# Fitting an antibody to a charged, helical surface

How does an antibody grip a surface where nonpolar side chains sit right beside charged ones? Covering the former gets them out of water, but covering the latter is costly unless they find new partners. That was the problem posed by this site on an IclR family transcriptional regulator from Pseudomonadota.

Here was the target: MAGSQIERAFSLVESLTGEPQGLPLQTLAERLDIPKSAAHRMLTELVRLGYVRQNRENSRYQLSAKLVALGFRYLASNGADIIQPILDRLAPGQR

And here was the starting antibody Fv: VH: EVQLVESGGGLVQPKGSLKLSCAASGFTSPSPFQNWVRQAPGKGLEWVARIIVLFGVIVTYYADSVKDRFTISRDDSQSMLYLQMNNLKTEDTAMYYCVRGFFLYWGQGTSVTVSS VL: DIQMTQSPASLSASVGETVTITCRASGNIDDELAWFQQKQGKSPQLLVYNADRLLDGVPSRFSGSGSGTQYSLKINSLQPEDFGSYYCQHNYDYPLTFGGGTKLEIK

Predicted structure:
């Protein structure tokens, strides 16, 4: 898979991160500045892989719990490496 | 209505510098992918550069012909895209287009002439 | 780098004729191919994306086809507004490259 396709897929994922109610196809296509059918094709693959879901009642796309579970799995393995720099910033005067 | 308007072109001597700007209006959000494409007089299209913002990280790509001389940048708060062009050569003479996403939206272009 | 070889470089045709323009990629581009029309003095406009998908509003007399490394744009029943230059372009991997272009002139 070429780097340009990977960048587009992650941009669709990023567009959904701030949208707990999901986004319609039209909005996602507009945010990436791509044709609707190009966005639909890529979203269909993300749904097939289980990282995105489409709500059956309103057709909006949203991130699936699979992506959240993936993040928790990573934190369980690497949490100190990820968390410690943040903690260092929040309490610099307490050291 | 969506619109892209380039500016900052003109006549410049070889080894000189120019900074091109592109103002976007009518779009509901900043594009994650923005490009410059150029066209020399009477010639074909040449992709120049792309800038991507992805999860807060800026990634840039350049054509070999402009690498290390041109710098693409953006200011999403002002809906602007830029191309800083340094050490200009006569072969950089072209119409320069601002292009969003997967080349769905193009500006009108701004003309750059590099000549003694 | 993937190079796009576009042919012919120029083409004369009459209104009502059917023409075909071809692009060959030097490597696989996984149908990440677009076709653009540029009328004289204007910016390019997207016609076809993903090799065979027409952008909304593009007349159905335009069609794209191909896969792998070989791609074509066909224009059936040419109209006066179809004359201009045509470019293929891949968006598969960096650098992005355009074909050399085809100038379609009225006979």
């Amino acid at each position: 898979m070429a780097g340009s396709q990977i960048e587009r897929a992650f941009s669709l994922v990023e567009s959904l991160t701030g949208e707990p109610q999901g986004l319609p196809l039209q909005t996602l296509a507009e945010r990436l500045d791509i044709p609707k059918s190009a966005a639909h094709r890529m979203l269909t693959e993300l749904v097939r892989l289980g990282y995105v879901r489409q709500n059956r009642e309103n057709s909006r796309y949203q991130l699936s719990a699979k992506l959240v579970a993936l993040g928790f799995r990573y934190l369980a393995s690497n949490g100190a490496d990820i968390i410690q720099p943040i903690l260092d910033r929040l309490a610099p005067g307490q050291r | 209505e969506v619109q892209l308007v380039e500016s900052g072109g003109g006549l410049v001597q070889p080894k000189g510098s120019l900074k091109l700007s592109c103002a976007a209006s009518g779009f509901t959000s900043p594009s994650p992918f923005q490009n410059w494409v150029r066209q020399a007089p009477g010639k074909g299209l040449e992709w120049v550069a792309r800038i991507i913002v992805l999860f807060g990280v800026i990634v840039t790509y350049y054509a070999d012909s402009v690498k290390d001389r041109f710098t693409i940048s953006r200011d999403d708060s002002q809906s602007m895209l830029y191309l800083q062009m340094n050490n200009l050569k006569t072969e950089d003479t072209a119409m320069y287009y601002c292009v969003r996403g997967f080349f769905l939206y193009w500006g009108q272009g701004t003309s750059v002439t590099v000549s003694s | 780098d993937i190079q796009m070889t576009q042919s012919p470089a120029s083409l004369s045709a009459s209104v009502g004729e059917t023409v075909t323009i071809t692009c060959r990629a030097s490597g696989n581009i996984d149908d990440e191919l677009a076709w653009f029309q540029q009328k004289q003095g204007k910016s390019p406009q997207l016609l076809v994306y993903n090799a065979d998908r027409l952008l909304d509003g593009v007349p159905s007399r335009f069609s794209g086809s191909g896969s792998g490394t070989q791609y074509s744009l066909k224009i059936n029943s040419l109209q006066p507004e179809d004359f201009g230059s045509y470019y293929c372009q891949h968006n598969y991997d960096y650098p992005l490259t355009f074909g050399g272009g085809t100038k379609l002139e009225i006979k």

Every structure and every verdict on binding that follows came from computation, and none from experiment. A script chose the changes, making each mutant from the best design so far, which I'll call the working design. Antibody residues carry HC or LC, for heavy or light chain, and are numbered sequentially along each chain. Residues without a prefix belong to the target.

## 1. LC Y49N

We began in the framework with LC Y49N, and predicted affinity was higher. The tyrosine had rested against P35 and A38 and hydrogen-bonded to S37. Asparagine gave up A38 but kept the other two, so a small amide apparently sufficed. Elsewhere, LC D30 gained a salt bridge to R41 and HC F33 reached L32. This mutant became the working design.

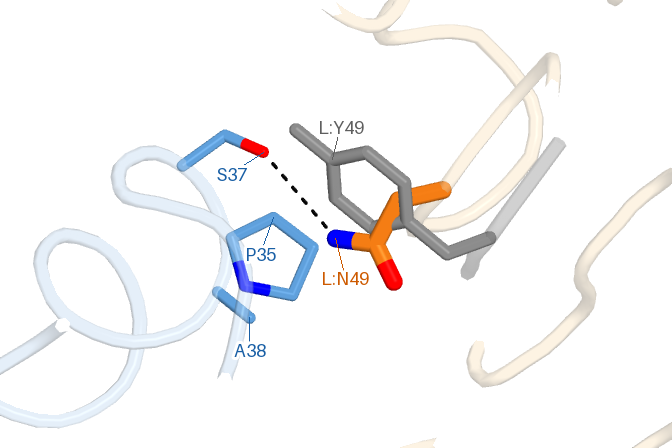
LC Y49N beside P35, S37 and A38, with the old side chain gray, the new one orange and target residues blue. These views use one predicted model apiece and draw its polar contacts as dashes; the text follows the consensus of the predictions, so the two can differ.

## 2. HC G56P

With HC G56P, in CDR-H2, predicted affinity was much lower. Glycine had only grazed E14, and proline made no lasting contact. But next door, HC F55 lost its packing against F10 and E14. Proline restricts the backbone, so it may have bent the loop out of a useful shape.

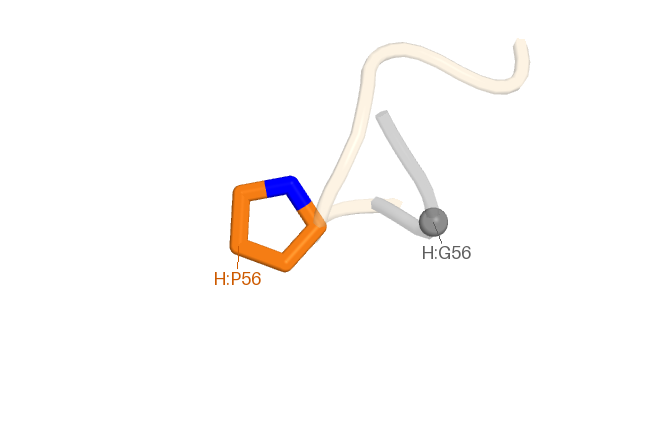
HC G56P, with no target residue near enough to be drawn.

## 3. HC F55K

HC F55K gave a far lower predicted affinity. The phenylalanine had lain against F10 and E14, with a backbone hydrogen bond to the latter. You might expect lysine to pair with that glutamate, yet the mutant could not be placed reliably on the target. I would infer that this spot favored nonpolar packing over an opposite charge.

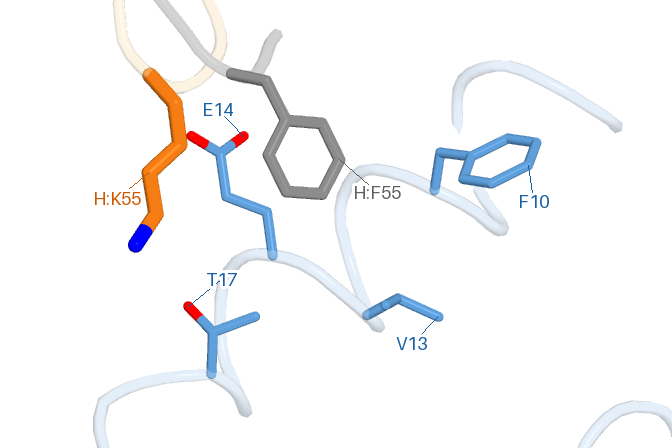
HC F55K laid onto the earlier design's pose, near F10, V13, E14 and T17.

## 4. LC D30A, LC Y92H and LC Y94S

Together, LC D30A, LC Y92H and LC Y94S lowered predicted affinity. Alanine surrendered the salt bridge to R41 and the hydrogen bond to Q5, and serine lost the tyrosine's hold on S4 and E7. Histidine traded packing on A2 and Q5 for backbone hydrogen bonding with S4. A new salt bridge from HC R50 to E7 seemingly could not cover the losses.

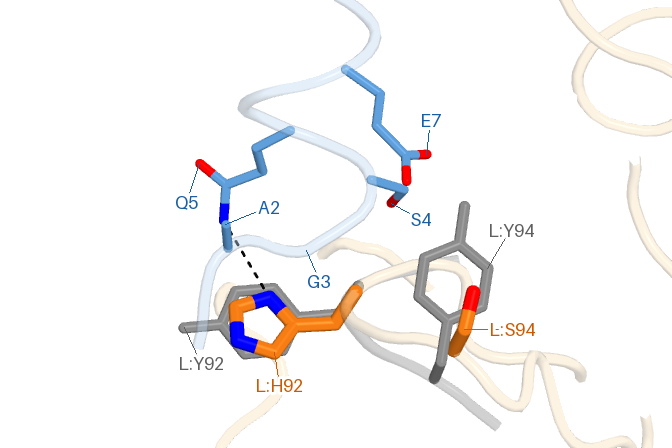
LC Y92H and LC Y94S alongside A2, G3, S4, Q5 and E7.

## 5. HC S31T and LC Y94S

When HC S31T accompanied LC Y94S, predicted affinity was essentially unchanged, and the working design stayed. Threonine, which also carries a hydroxyl, kept the hydrogen bond to D33. The tyrosine's contacts vanished again, and again HC R50 paired with E7, perhaps in compensation. That hinted that the previous mutant's cost lay with its other two changes.

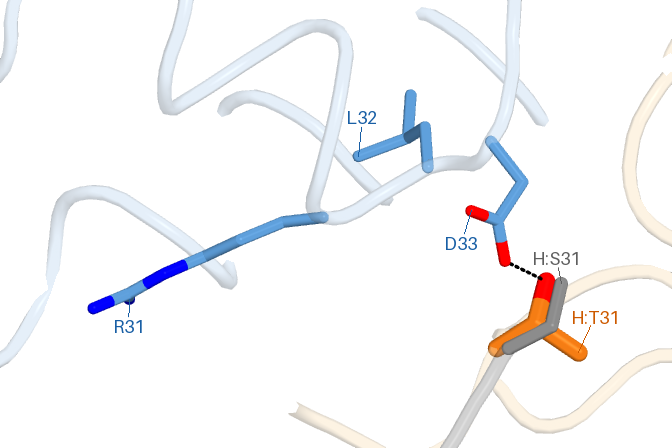
HC S31T next to R31, L32 and D33.

## 6. HC L54Y, HC G56L and HC R100H

Next came HC L54Y, HC G56L and HC R100H, and predicted affinity was far lower. HC L54 had touched F10 and S11, while HC R100 had formed a salt bridge with D33. No trustworthy complex emerged. Crowding in CDR-H2 and the loss of a positive charge were both plausible causes, but they could not be separated.

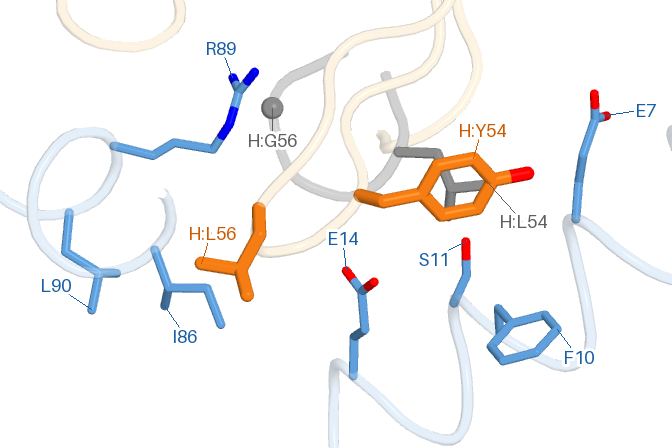
HC L54Y and HC G56L, with target residues including E7, F10, S11 and E14.

## 7. HC F33L, HC F55H and LC L55V

The trio HC F33L, HC F55H and LC L55V sent predicted affinity sharply lower. The first phenylalanine had covered E7, S11 and L32, the second F10 and E14, and the leucine P35. Each replacement was smaller or more polar, which may have weakened all three patches, though the mutant's position was too uncertain to tell.

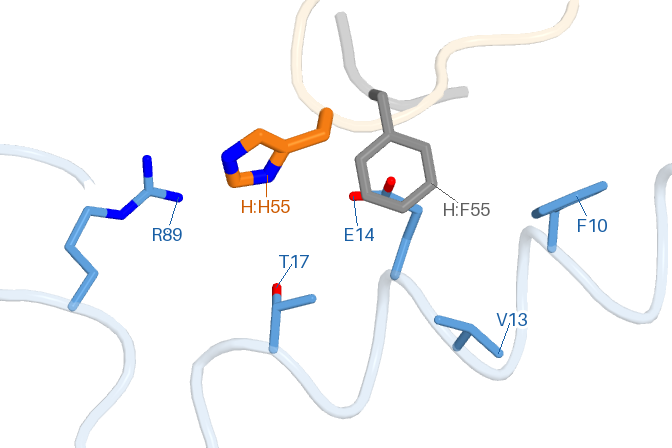
HC F55H near F10, V13, E14, T17 and R89.

## 8. HC F33L

On its own, HC F33L also left predicted affinity much lower. Again there was no dependable placement, so this single CDR-H1 change was enough to unsettle the model. Leucine is hydrophobic too, but presumably it could not span E7, S11 and L32 as the broad, flat ring had.

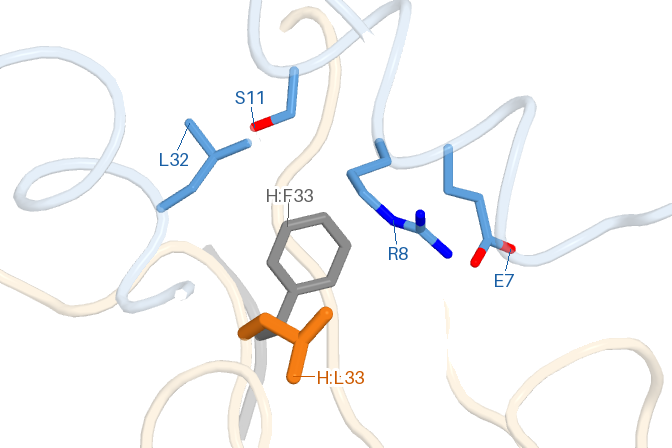
HC F33L laid onto the earlier design's pose, among E7, R8, S11 and L32.

## 9. HC G101L, HC F102Y and LC Y92Q

For HC G101L, HC F102Y and LC Y92Q, predicted affinity came out far lower. In CDR-H3, the glycine had skimmed L32 and D33, and the phenylalanine had nestled against R8 and I34. LC Y92 had covered A2 and Q5. With no credible complex to inspect, I can only suggest that CDR-H3 lacked room for the added bulk.

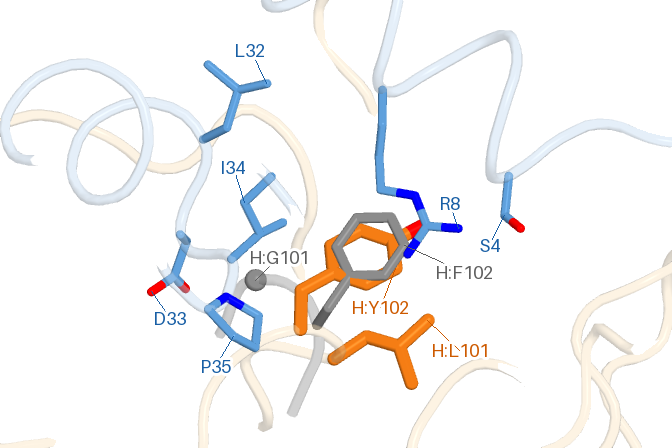
HC F102Y and HC G101L with S4, R8, L32, D33, I34 and P35.

## 10. HC L54H and LC D93M

Pairing HC L54H with LC D93M made predicted affinity much lower. Histidine still met F10 but no longer S11. Methionine lost the aspartate's contact with A2 and its hydrogen bond to the G3 backbone, and the salt bridge from LC D30 to R41 went too. A polar ring in a packing position, or a nonpolar chain in a hydrogen-bonding one, could have been responsible.

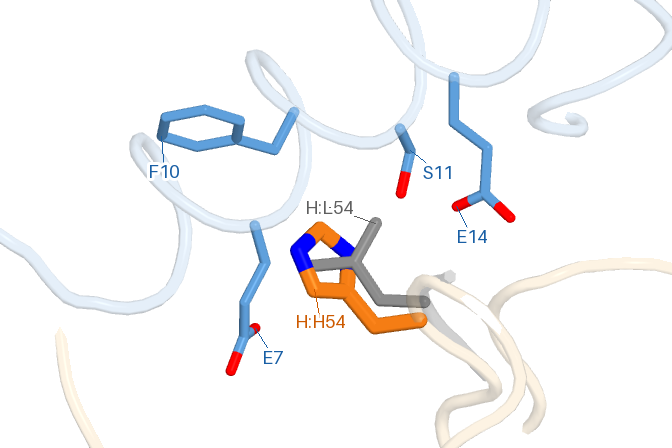
HC L54H facing E7, F10, S11 and E14.

## 11. HC F55V, LC Y92S and LC Y94W

After HC F55V, LC Y92S and LC Y94W, predicted affinity was far lower. These changes removed the ring against F10 and E14, the ring against A2 and Q5, and the tyrosine that hydrogen-bonded to E7. Any of those losses might have mattered, but the model settled on no convincing arrangement that could show which.

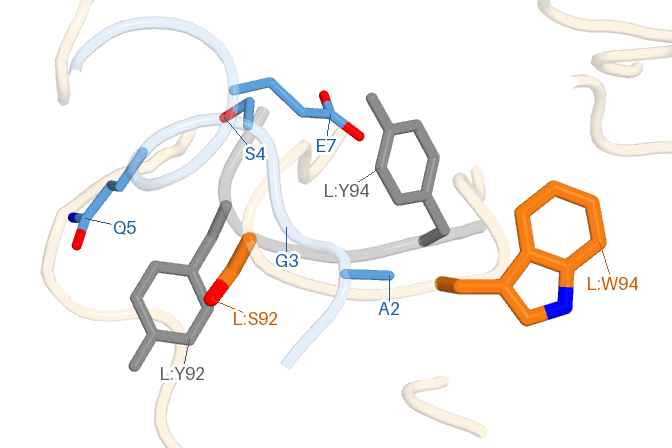
LC Y92S and LC Y94W beside A2, G3, S4, Q5 and E7.

## 12. HC G101T, HC F102W and HC L104I

A mutant carrying HC G101T, HC F102W and HC L104I had much lower predicted affinity. The original residues had lined the stretch from L32 to I34, with HC F102 bonded backbone to backbone with D33. The new contacts could not be established. A larger ring and two beta-branched side chains may have distorted this close fit.

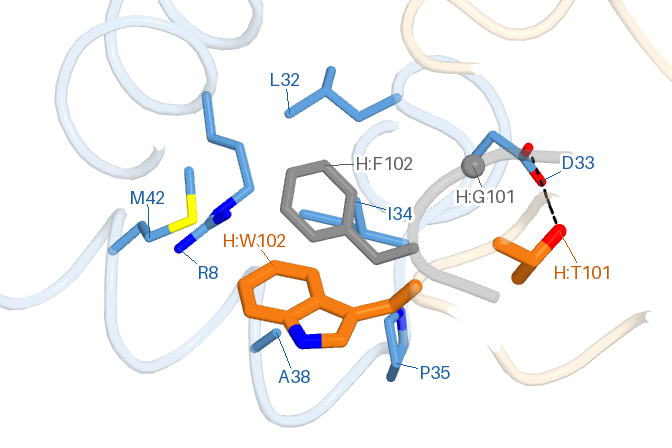
HC F102W and HC G101T, with target residues including R8, L32, D33 and I34.

## 13. HC F102I, LC L55M and LC N91D

Then came HC F102I, LC L55M and LC N91D, and predicted affinity was higher. Isoleucine preserved the packing on R8 and I34 and the backbone bond to D33, so no ring was required there. Methionine stayed on P35. Aspartate added a hydrogen bond to S4, and its charge may have suited nearby R8. No one change could claim the credit, and all three entered the working design.

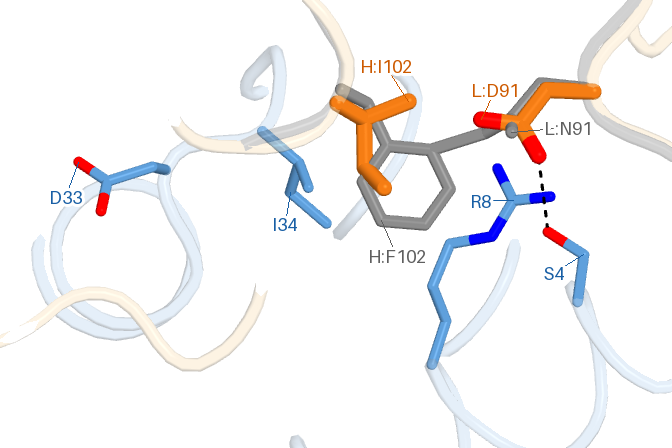
HC F102I and LC N91D amid S4, R8, D33 and I34.

## 14. HC I52V and LC N50Q

HC I52V and LC N50Q moved predicted affinity higher. Valine maintained the contact with E7 using one carbon fewer. Glutamine, one carbon longer than asparagine, stayed against A38 and added a hydrogen bond to R41. That extra reach was a plausible explanation, although it was never tested alone. Both changes were carried forward.

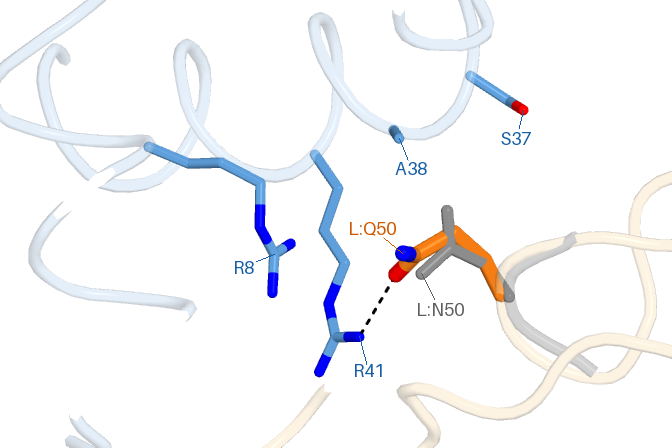
LC N50Q near R8, S37, A38 and R41.

## 15. HC F55N and LC D31T

With HC F55N and LC D31T, predicted affinity was much lower than in the new working design. Threonine gained a hydrogen bond to R41. Asparagine still touched E14, but lost both F10 and the backbone bond to E14. The added polar contact apparently did not make up for the missing ring.

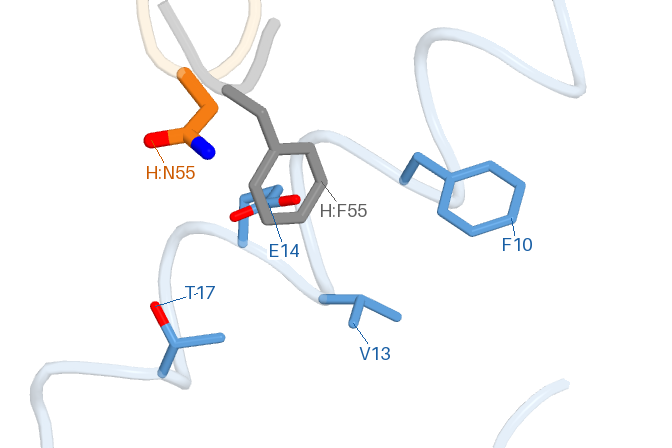
HC F55N opposite F10, V13, E14 and T17.

## 16. HC F33S, HC I102D and LC M55Y

Combining HC F33S, HC I102D and LC M55Y yielded a far lower predicted affinity. Aspartate did form a salt bridge with R8, and tyrosine remained on P35. Serine, however, held none of the ring's contacts with E7, R8, S11 and L32. That loss echoed mutant 8, though putting a charge against I34 may also have been costly.

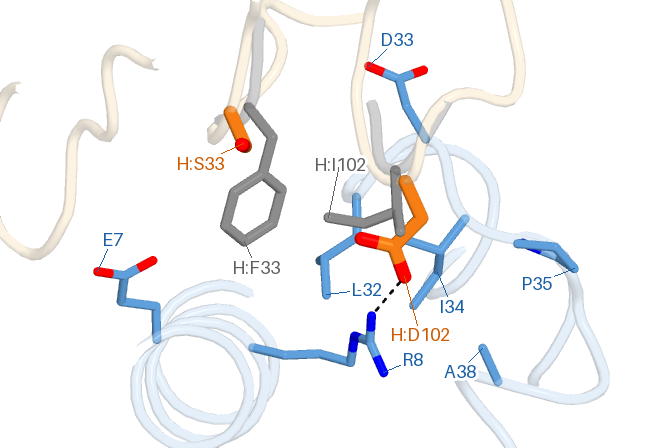
HC I102D and HC F33S, with target residues including E7, R8, L32 and I34.

## 17. LC Q50W and LC D91W

Two tryptophans, from LC Q50W and LC D91W, drove predicted affinity much lower. Both found surfaces to lean on, the first A38 and R41, the second P35. But the old side chains' hydrogen bonds to R41 and S4 disappeared, as did the salt bridge from LC D30 to R41. This region seemed to prefer polar partners to bulk.

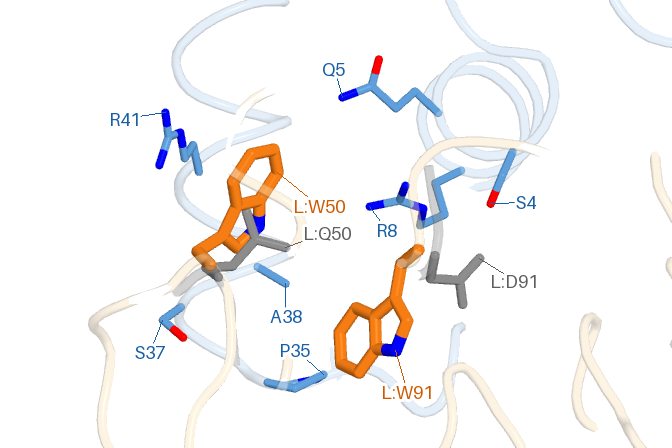
LC Q50W and LC D91W, with target residues including S4, R8, P35, A38 and R41.

## 18. HC F55L, LC D30N and LC N49Q

For HC F55L, LC D30N and LC N49Q, predicted affinity was far lower. Glutamine kept the contacts with P35 and S37. Leucine held E14 but missed F10, which HC L54 also released. Asparagine gave up the R41 salt bridge and the Q5 hydrogen bond. Those losses presumably outweighed a new salt bridge between LC D91 and R8.

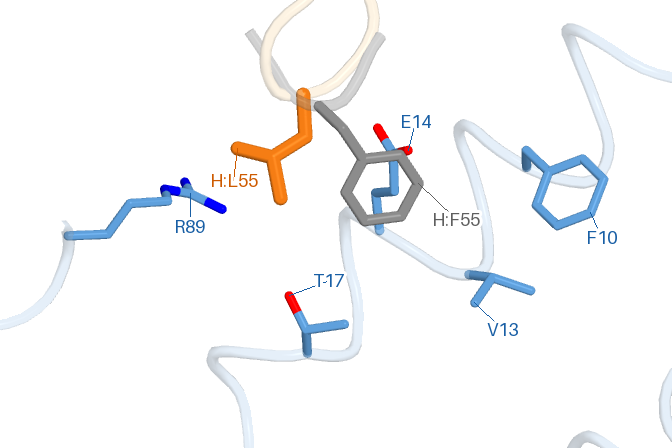
HC F55L with F10, V13, E14, T17 and R89.

## What this target asked of a binder

The best design was mutant 14, with a much higher predicted affinity than the start. It carried HC I52V, HC F102I, LC Y49N, LC N50Q, LC L55M and LC N91D.

Here was its sequence: VH: EVQLVESGGGLVQPKGSLKLSCAASGFTSPSPFQNWVRQAPGKGLEWVARIVVLFGVIVTYYADSVKDRFTISRDDSQSMLYLQMNNLKTEDTAMYYCVRGIFLYWGQGTSVTVSS VL: DIQMTQSPASLSASVGETVTITCRASGNIDDELAWFQQKQGKSPQLLVNQADRLMDGVPSRFSGSGSGTQYSLKINSLQPEDFGSYYCQHDYDYPLTFGGGTKLEIK

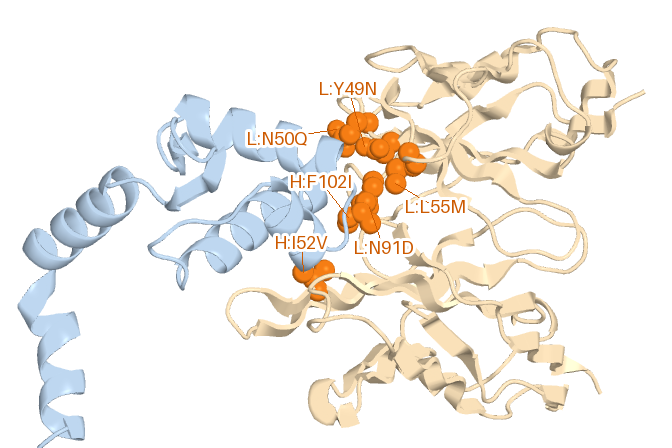
The whole final complex, with the target pale blue, the binder pale orange and side chains that differ from the start as orange spheres.

So what should you take away? On the heavy chain, the predictions favored two phenylalanines, HC F33 across E7, R8, S11 and L32, and HC F55 against F10 and E14, with HC L54 alongside. They favored a compact hydrophobic residue, HC I102, against R8 and I34, while HC R100 supplied a positive partner for D33.

On the light chain, the predictions favored modest polar side chains: amides at LC N49 and LC Q50 for S37 and R41, acids at LC D30 and LC E32 for the target's arginines, and LC D91 for S4. LC M55 provided nonpolar cover for P35.

The predictions argued against replacing either phenylalanine, filling in HC G56 or HC G101, or trading the polar contacts around R41 for bulk, though much of that evidence came from grouped changes. Overall, they favored keeping the nonpolar packing intact and fine-tuning the hydrogen bonds around it.